The surface this binder covers is a largely helical patch on a DUF3489 domain-containing protein from Sphingomonadales. A tryptophan and a histidine lie at one end, small glycine and alanine residues leave the middle open, and arginine and lysine add positive charge. The binder is a 93-residue miniprotein.

Target: MTQDTPSKRRPRRMAREPQPEGAVAAPAKEPSHLDQLQDLLSRQGGATIADMVAATGWQQHSVRGAMAGALKKKRGLVITSDKIDGLRRYRASLPS

Starting binder: SRRRRLMRYLKRLGRYLARNFDYLERYFANPDDPGVNMLYNIEDSYQNRDWEELEEDYEDYEDLDDVLDYLRRNMDFRSDRDARRFMRRIRRL

The predicted pose of the binder on its target:
């Protein structure tokens, strides 16, 4: 398995994984990566880590962190998972 | 080894975060930054004792400096002073 080394890092106000340069851009009105993750997790069938990485471009640790913090603690989502055919799938819902 | 040392550091950082995260959020300009997500991941792995996942999640990282570089580049702080205080604090764990 080929691994990418982090080549460029910038602290930014936007939630973006390693960005080569800081474009001076105001936050857009488009759905955030967190919104994308919530939508993906809310679908029938949920999402794997690979699905969430592909959707956001984030590293695995950031996807897991978003579930643990921003989605669960801040947005109040209930996140569950189960292993099907050796692959873990995560699902999210709002508490009733 | 460097790998074992990094894992010990991440466990110490996780413990520190578990005890202090609410207070530390005062340093973060945007709680949705990917760097803040990294901190949540480390805290959660510590709280659940998910060491295998912690090792897998950080397999591309060689040492403490790689972690600090990621945080520095992937999260905004309220000020440069806050950034230096936060980074100094966690580097010494």
């Amino acid at each position: 398995m080929t691994q990418d080394t982090p080549s460029k890092r910038r602290p930014r106000r936007m939630a973006r994984e390693p960005q080569p340069e800081g474009a001076v851009a105001a936050p857009a009105k488009e759905p955030s990566h967190l919104d994308q993750l919530q939508d993906l997790l809310s679908r029938q069938g949920g999402a794997t880590i690979a699905d969430m990485v592909a959707a956001t471009g984030w590293q695995q640790h950031s996807v897991r962190g978003a579930m643990a913090g921003a989605l669960k603690k801040k947005r109040g989502l209930v996140i569950t998972s189960d292993k099907i055919d050796g692959l873990r799938r995560y699902r999210a819902s709002l508490p009733s | 080894s460097r790998r074992r040392r990094l894992m010990r550091y991440l466990k110490r950082l996780g413990r520190y975060l578990a005890r202090n995260f609410d207070y530390l959020e005062r340093y973060f300009a945007n709680p949705d930054d990917p760097g803040v997500n990294m901190l949540y991941n480390i805290e959660d792995s510590y709280q659940n004792r998910d060491w295998e996942e912690l090792e897998e999640d950080y397999e591309d990282y060689e040492d403490l400096d790689d972690v600090l570089d990621y945080l520095r580049r992937n999260m905004d702080f309220r000020s440069d002073r806050d950034a230096r205080r936060f980074m100094r604090r966690i580097r010494r764990l």

Every structure and every change in binding described here is computed, not measured. Each round makes one mutation in the running best, initially the starting binder.

Can you say whether glycine in place of Asp66, in the binder's fourth helix, makes predicted binding less or more avid?

Result: More avid, and this variant becomes the running best. Neither residue keeps a steady contact with the target, so the contacts do not explain the gain. The binder shifts its pose, which suggests an indirect effect.

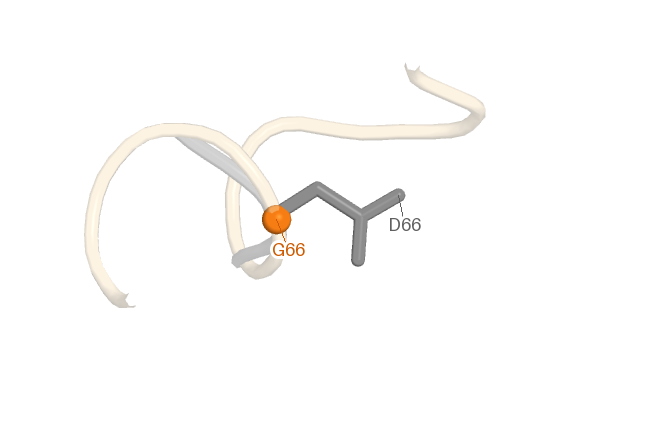
Glycine in place of Asp66, with the old residue gray and the new orange; target residues, blue in these close-ups, are too distant to appear here. Each close-up shows one of several predicted models, with close polar atoms joined by dashes; the discussion ignores those that don't recur across predictions.

Any predicted binding penalty from phenylalanine in place of Tyr58, in the binder's third helix?

Result: Yes, a penalty, so tyrosine stays. Both rings rest against the target's His61, and the binder's Asn41 even gains a hydrogen bond to that histidine's backbone. The missing hydroxyl seems to matter, though no lost contact shows why.

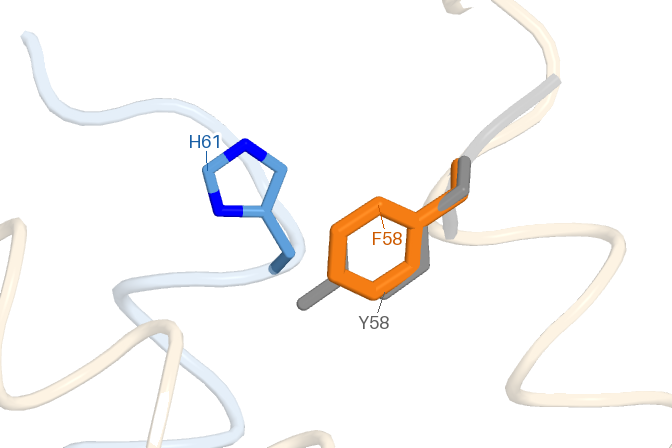
Phenylalanine in place of Tyr58, beside the target's His61.

Weaker or stronger in the model: the binder with arginine in place of Gln47, in its second helix?

Result: Neither, to any clear degree, and glutamine stays. Neither side chain steadily touches the target, which probably explains why the added charge matters so little.

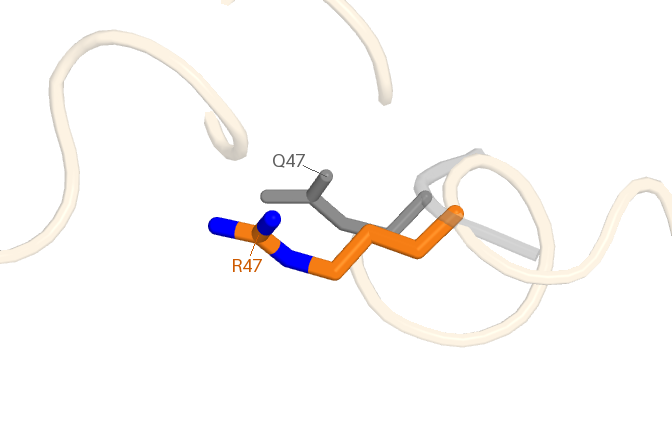
Arginine in place of Gln47, with no target residue near enough to draw.

Briefly: tyrosine in place of Met38, also in the binder's second helix, and predicted binding?

Result: It impairs it severely. Methionine lies against the target's His61, whereas the tyrosine variant finds no reliable placement on the target. A flexible chain may fit where a broad, rigid ring cannot.

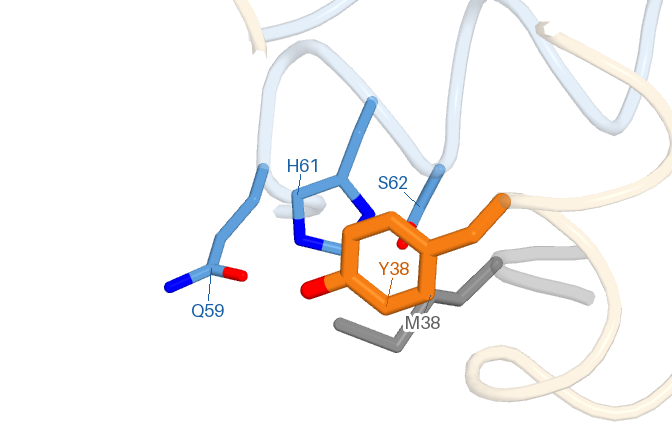
Tyrosine in place of Met38, with the target's Gln59, His61 and Ser62.

Is alanine in place of Asn41, one turn further along that helix, tolerated without loss of predicted affinity?

Result: No, much is lost. Asparagine touches the target's His61; alanine meets the target's Arg64 instead, and the binder moves. A lone methyl group may be too small to hold the original arrangement.

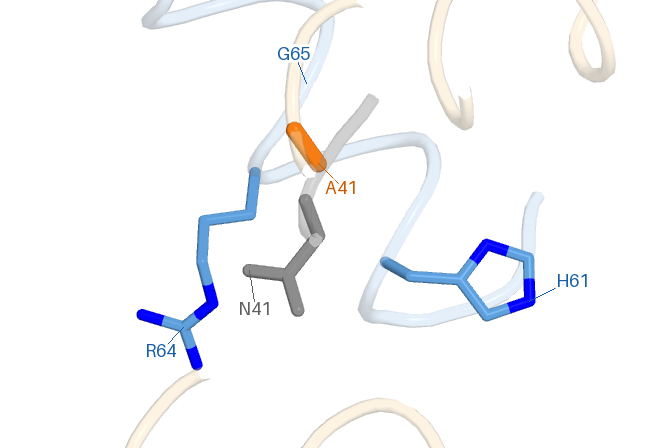
Alanine in place of Asn41, with the target's His61, Arg64 and Gly65.

Would you expect phenylalanine in place of Tyr61, in a binder loop, to give less or more avid binding in the model?

Result: Less avid. Tyrosine both presses against the target's His61 and hydrogen-bonds to it. Phenylalanine, lacking the hydroxyl, only grazes the histidine, and the pose changes. The hydrogen bond probably helps keep the ring seated.

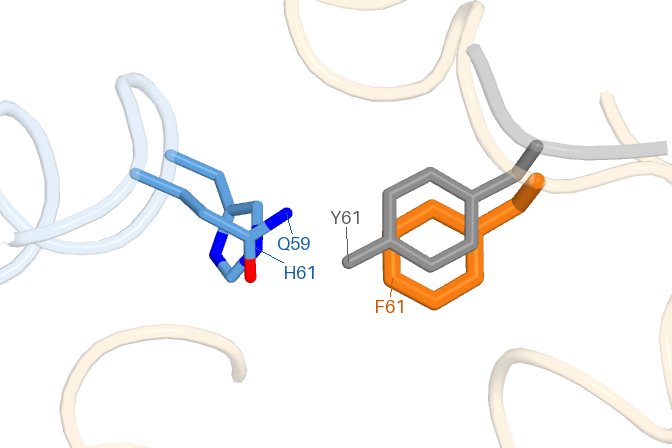
Phenylalanine in place of Tyr61, with the target's Gln59 and His61.

Does tyrosine in place of Asp57, in the binder's third helix, carry a predicted penalty?

Result: Yes, a heavy one. Aspartate engages three target residues, hydrogen-bonding to Gln60, touching His61 and forming a salt bridge with Arg64. Tyrosine keeps only the histidine contact; the pose shifts, and the binder's Tyr58 loses its own hold on His61. A neutral ring apparently cannot replace a compact acid beside this arginine.

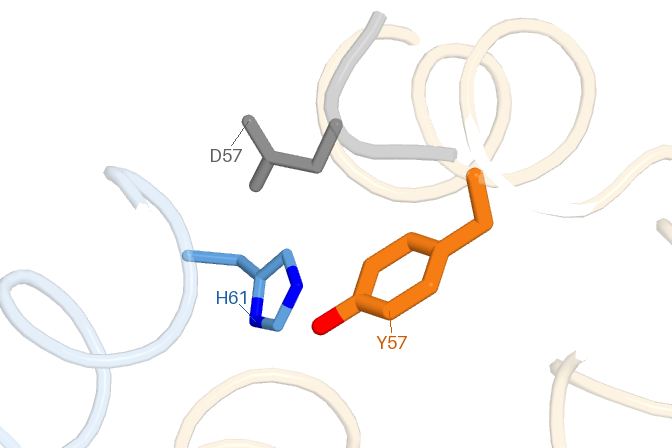
Tyrosine in place of Asp57, beside the target's His61.

Is predicted binding weaker or stronger with lysine in place of Asp32, in the loop before the binder's second helix?

Result: Far weaker. Aspartate rests on the target's Leu34, while lysine has no lasting partner. The repositioned binder gains contacts: its Asn41 touches the target's Arg64, and its Asp44 and Glu53 form salt bridges with the target's Lys72 and Arg88, respectively. These evidently fail to compensate, and a positive charge may be unwelcome near so basic a surface.

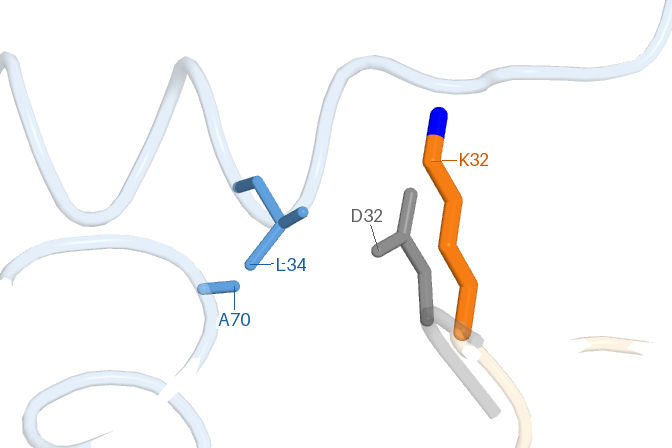
Lysine in place of Asp32, with the target's Leu34 and Ala70.

In brief, what does phenylalanine in place of the binder's Asn41 do to predicted binding?

Result: It impairs it greatly. Where asparagine sits against the target's His61, the ring leaves the model without a convincing complex. The space beside the target's helix is probably too tight for it.

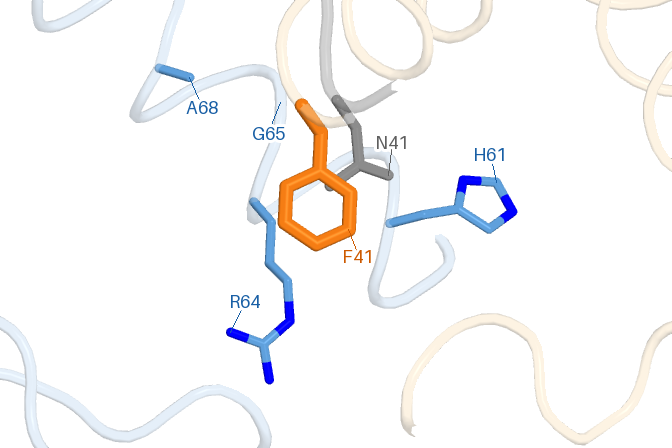
Phenylalanine in place of Asn41, with the target's His61, Arg64, Gly65 and Ala68.

Can the binder take leucine in place of Tyr61 without losing predicted affinity?

Result: No, and the loss is large. Both the hydrogen bond and the packing with the target's His61 disappear, leaving leucine with no stable contact. The pose shifts, bringing the binder's Asn41 against the target's Arg64. Since phenylalanine costs less, both ring and hydroxyl appear to contribute.

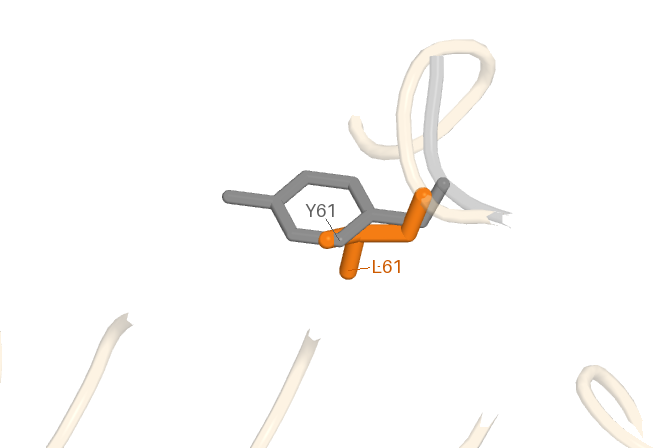
Leucine in place of Tyr61, with no target residue close enough to show.

Does the model have the binder holding on less or more avidly with leucine in place of Tyr58?

Result: Less avidly. Leucine still touches the target's His61, but the binder's Tyr61 stops packing against it. With phenylalanine also falling short, a greasy side chain alone seems insufficient here.

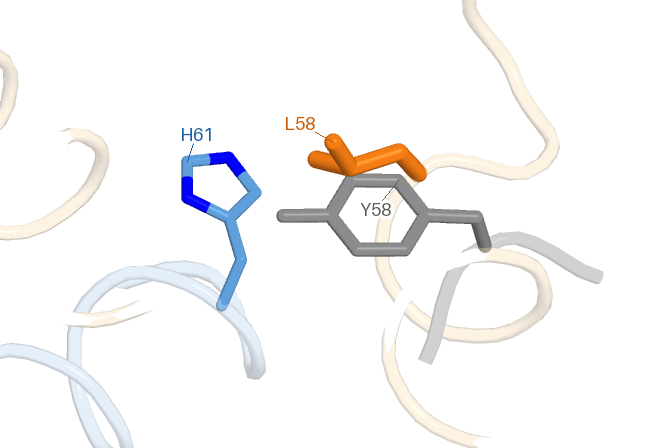
Leucine in place of Tyr58, beside the target's His61.

Any predicted cost to methionine in place of the binder's Asn41?

Result: Yes, a steep one. Asparagine's contact with the target's His61 gives way to a complex the model cannot place with confidence. Alanine, phenylalanine and methionine differ widely in size but are all nonpolar, suggesting that this position needs asparagine's polarity, its shape, or both.

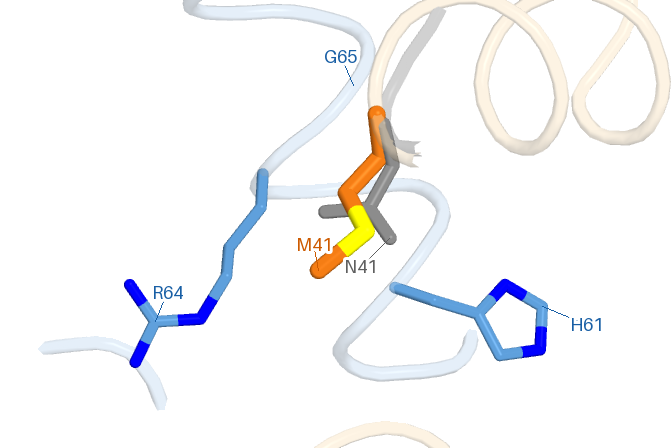
Methionine in place of Asn41, with the target's His61, Arg64 and Gly65.

Weaker or stronger, by prediction: alanine in place of Pro34, early in the binder's second helix?

Result: Stronger, and this is the new running best, with Gly66 retained. Like proline, alanine touches the target's Trp58 and makes a backbone hydrogen bond to the target's Ser62. What changes is that the binder's Asn37 now reaches Trp58 too. Removing proline's rigid ring may let the helix settle closer.

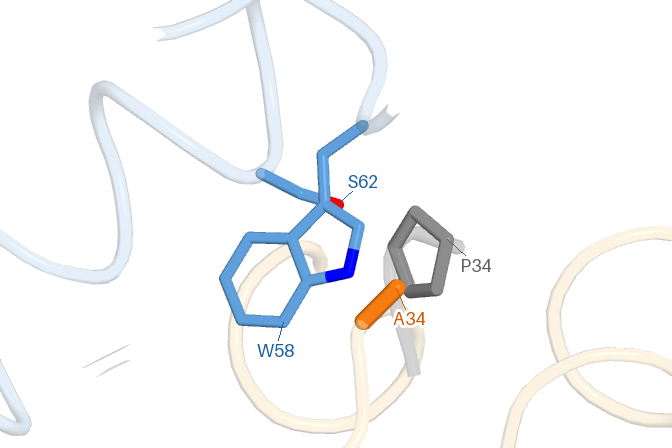
Alanine in place of Pro34, with the target's Trp58 and Ser62.

Briefly again: phenylalanine in place of the binder's Tyr58, now with Ala34 present, and predicted binding?

Result: It impairs it. Either ring lies against the target's His61, so the contacts again offer no explanation, but the preference for tyrosine holds in both backgrounds.

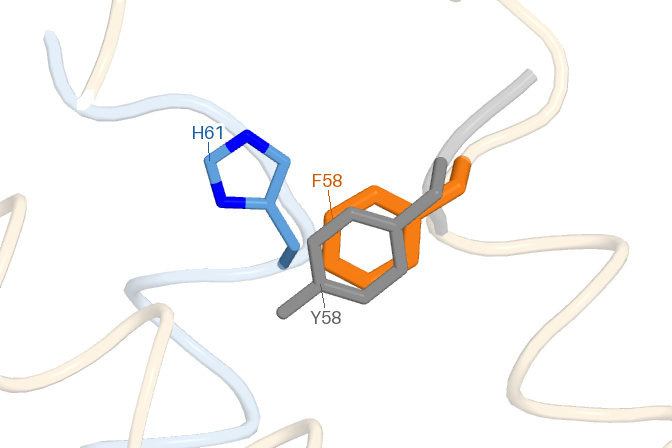
Phenylalanine in place of Tyr58 in the Ala34 binder, beside the target's His61.

Is arginine in place of the binder's Ala34 tolerated with predicted affinity intact?

Result: No, it falls sharply. Arginine still touches the target's Trp58, but the backbone hydrogen bond to the target's Ser62 breaks. As the pose shifts, the binder's Asn37 leaves Trp58 and its Tyr70 leaves the target's Gln59. A long, charged chain probably prevents the close approach that alanine allows.

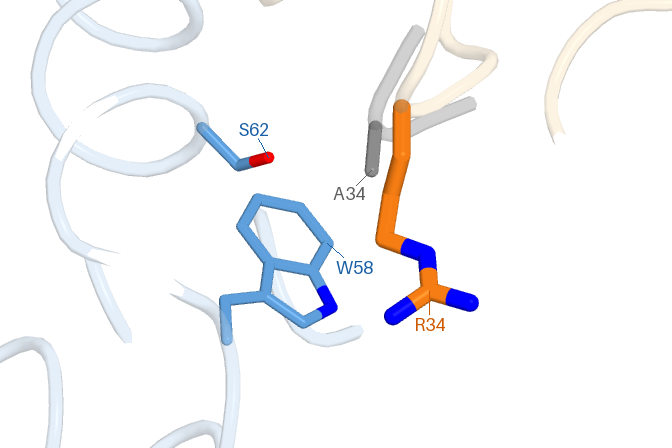
Arginine in place of Ala34, with the target's Trp58 and Ser62.

Can you tell whether glutamine in place of Asn37, in the binder's second helix, makes modelled binding less or more avid?

Result: More avid, so it joins Gly66 and Ala34 in the running best. Glutamine keeps asparagine's contacts with the target's Trp58, Ser62, Gly65 and Ala66, and adds a hydrogen bond to the backbone of the target's Ala70. One extra methylene plausibly gives the amide the necessary reach.

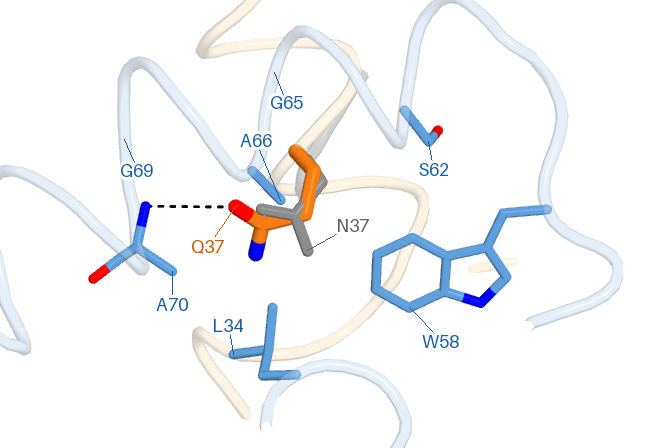
Glutamine in place of Asn37, with target residues including Trp58, Ser62, Gly65, Ala66 and Ala70.

Any predicted penalty from aspartate in place of the binder's Asn41?

Result: None to speak of, and no bonus either, so asparagine stays. Aspartate keeps the contact with the target's His61, and the binder's Glu56 gains a salt bridge to the target's Arg64 without evident benefit. The two residues are similar in shape, which supports the idea that this site suits a short polar side chain.

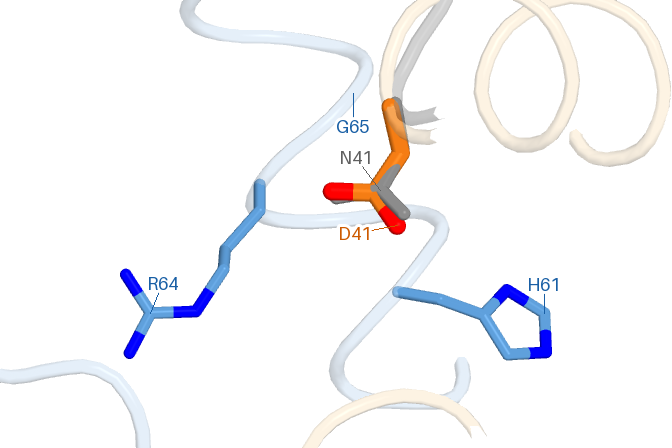
Aspartate in place of Asn41, with the target's His61, Arg64 and Gly65.

Is the binder expected to hold more weakly or more strongly with leucine in place of Asp32?

Result: More weakly, and aspartate stays. Both touch the target's Leu34, so the contacts do not account for the loss. Taken with the lysine result, it hints that the negative charge is useful, whether near the basic target or for stabilizing the start of the binder's second helix.

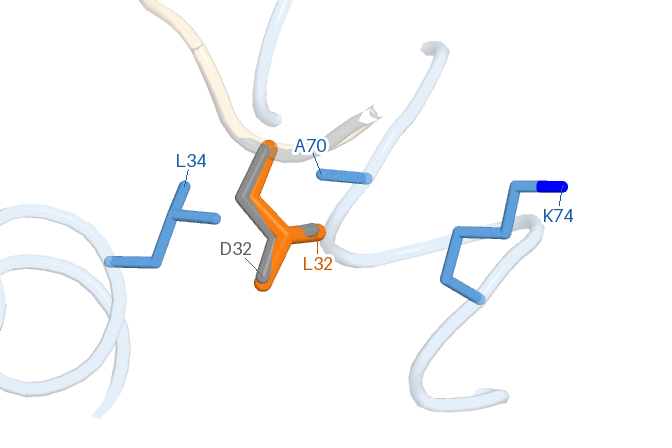
Leucine in place of Asp32, with the target's Leu34, Ala70 and Lys74.

The best design overall carries alanine in place of Pro34, glutamine in place of Asn37 and glycine in place of Asp66. Its predicted binding is far better than the starting binder's, and its interface is modelled with confidence.

Final binder: SRRRRLMRYLKRLGRYLARNFDYLERYFANPDDAGVQMLYNIEDSYQNRDWEELEEDYEDYEDLDGVLDYLRRNMDFRSDRDARRFMRRIRRL

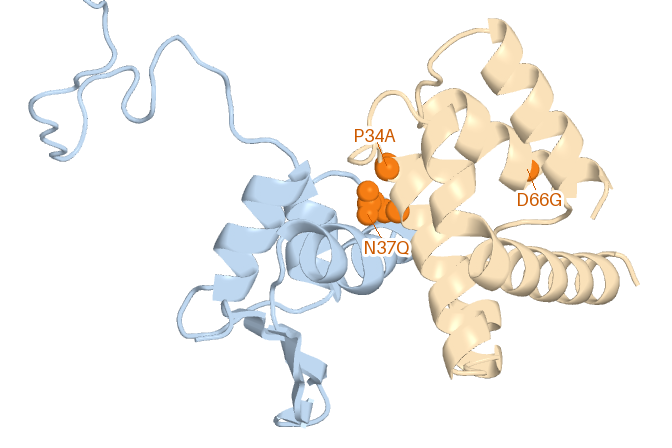
The final complex, with the target pale blue, the binder pale orange and the changed side chains as orange spheres.

So what does this target want? The predictions favor surrounding its His61 with the binder's flexible Met38, a short polar asparagine or aspartate at 41, and tyrosines at 58 and 61. The binder's Asp57 joins them while pairing with the target's Arg64. Beside the target's Trp58, they favor a small alanine at binder position 34 and a glutamine at 37 that can reach the target's backbone. They also prefer aspartate at binder position 32 and, for unclear reasons, glycine at 66. The binder's Glu25, Glu43 and Glu53 pair with the target's Lys74, Lys73 and Arg64, respectively, though these acids go untested.

On the binder, the predictions argue against tyrosine at 38 or 57, nonpolar residues at 41, positive charges at 32 or 34, leucine at 32, and trading Tyr58 or Tyr61 for phenylalanine or leucine.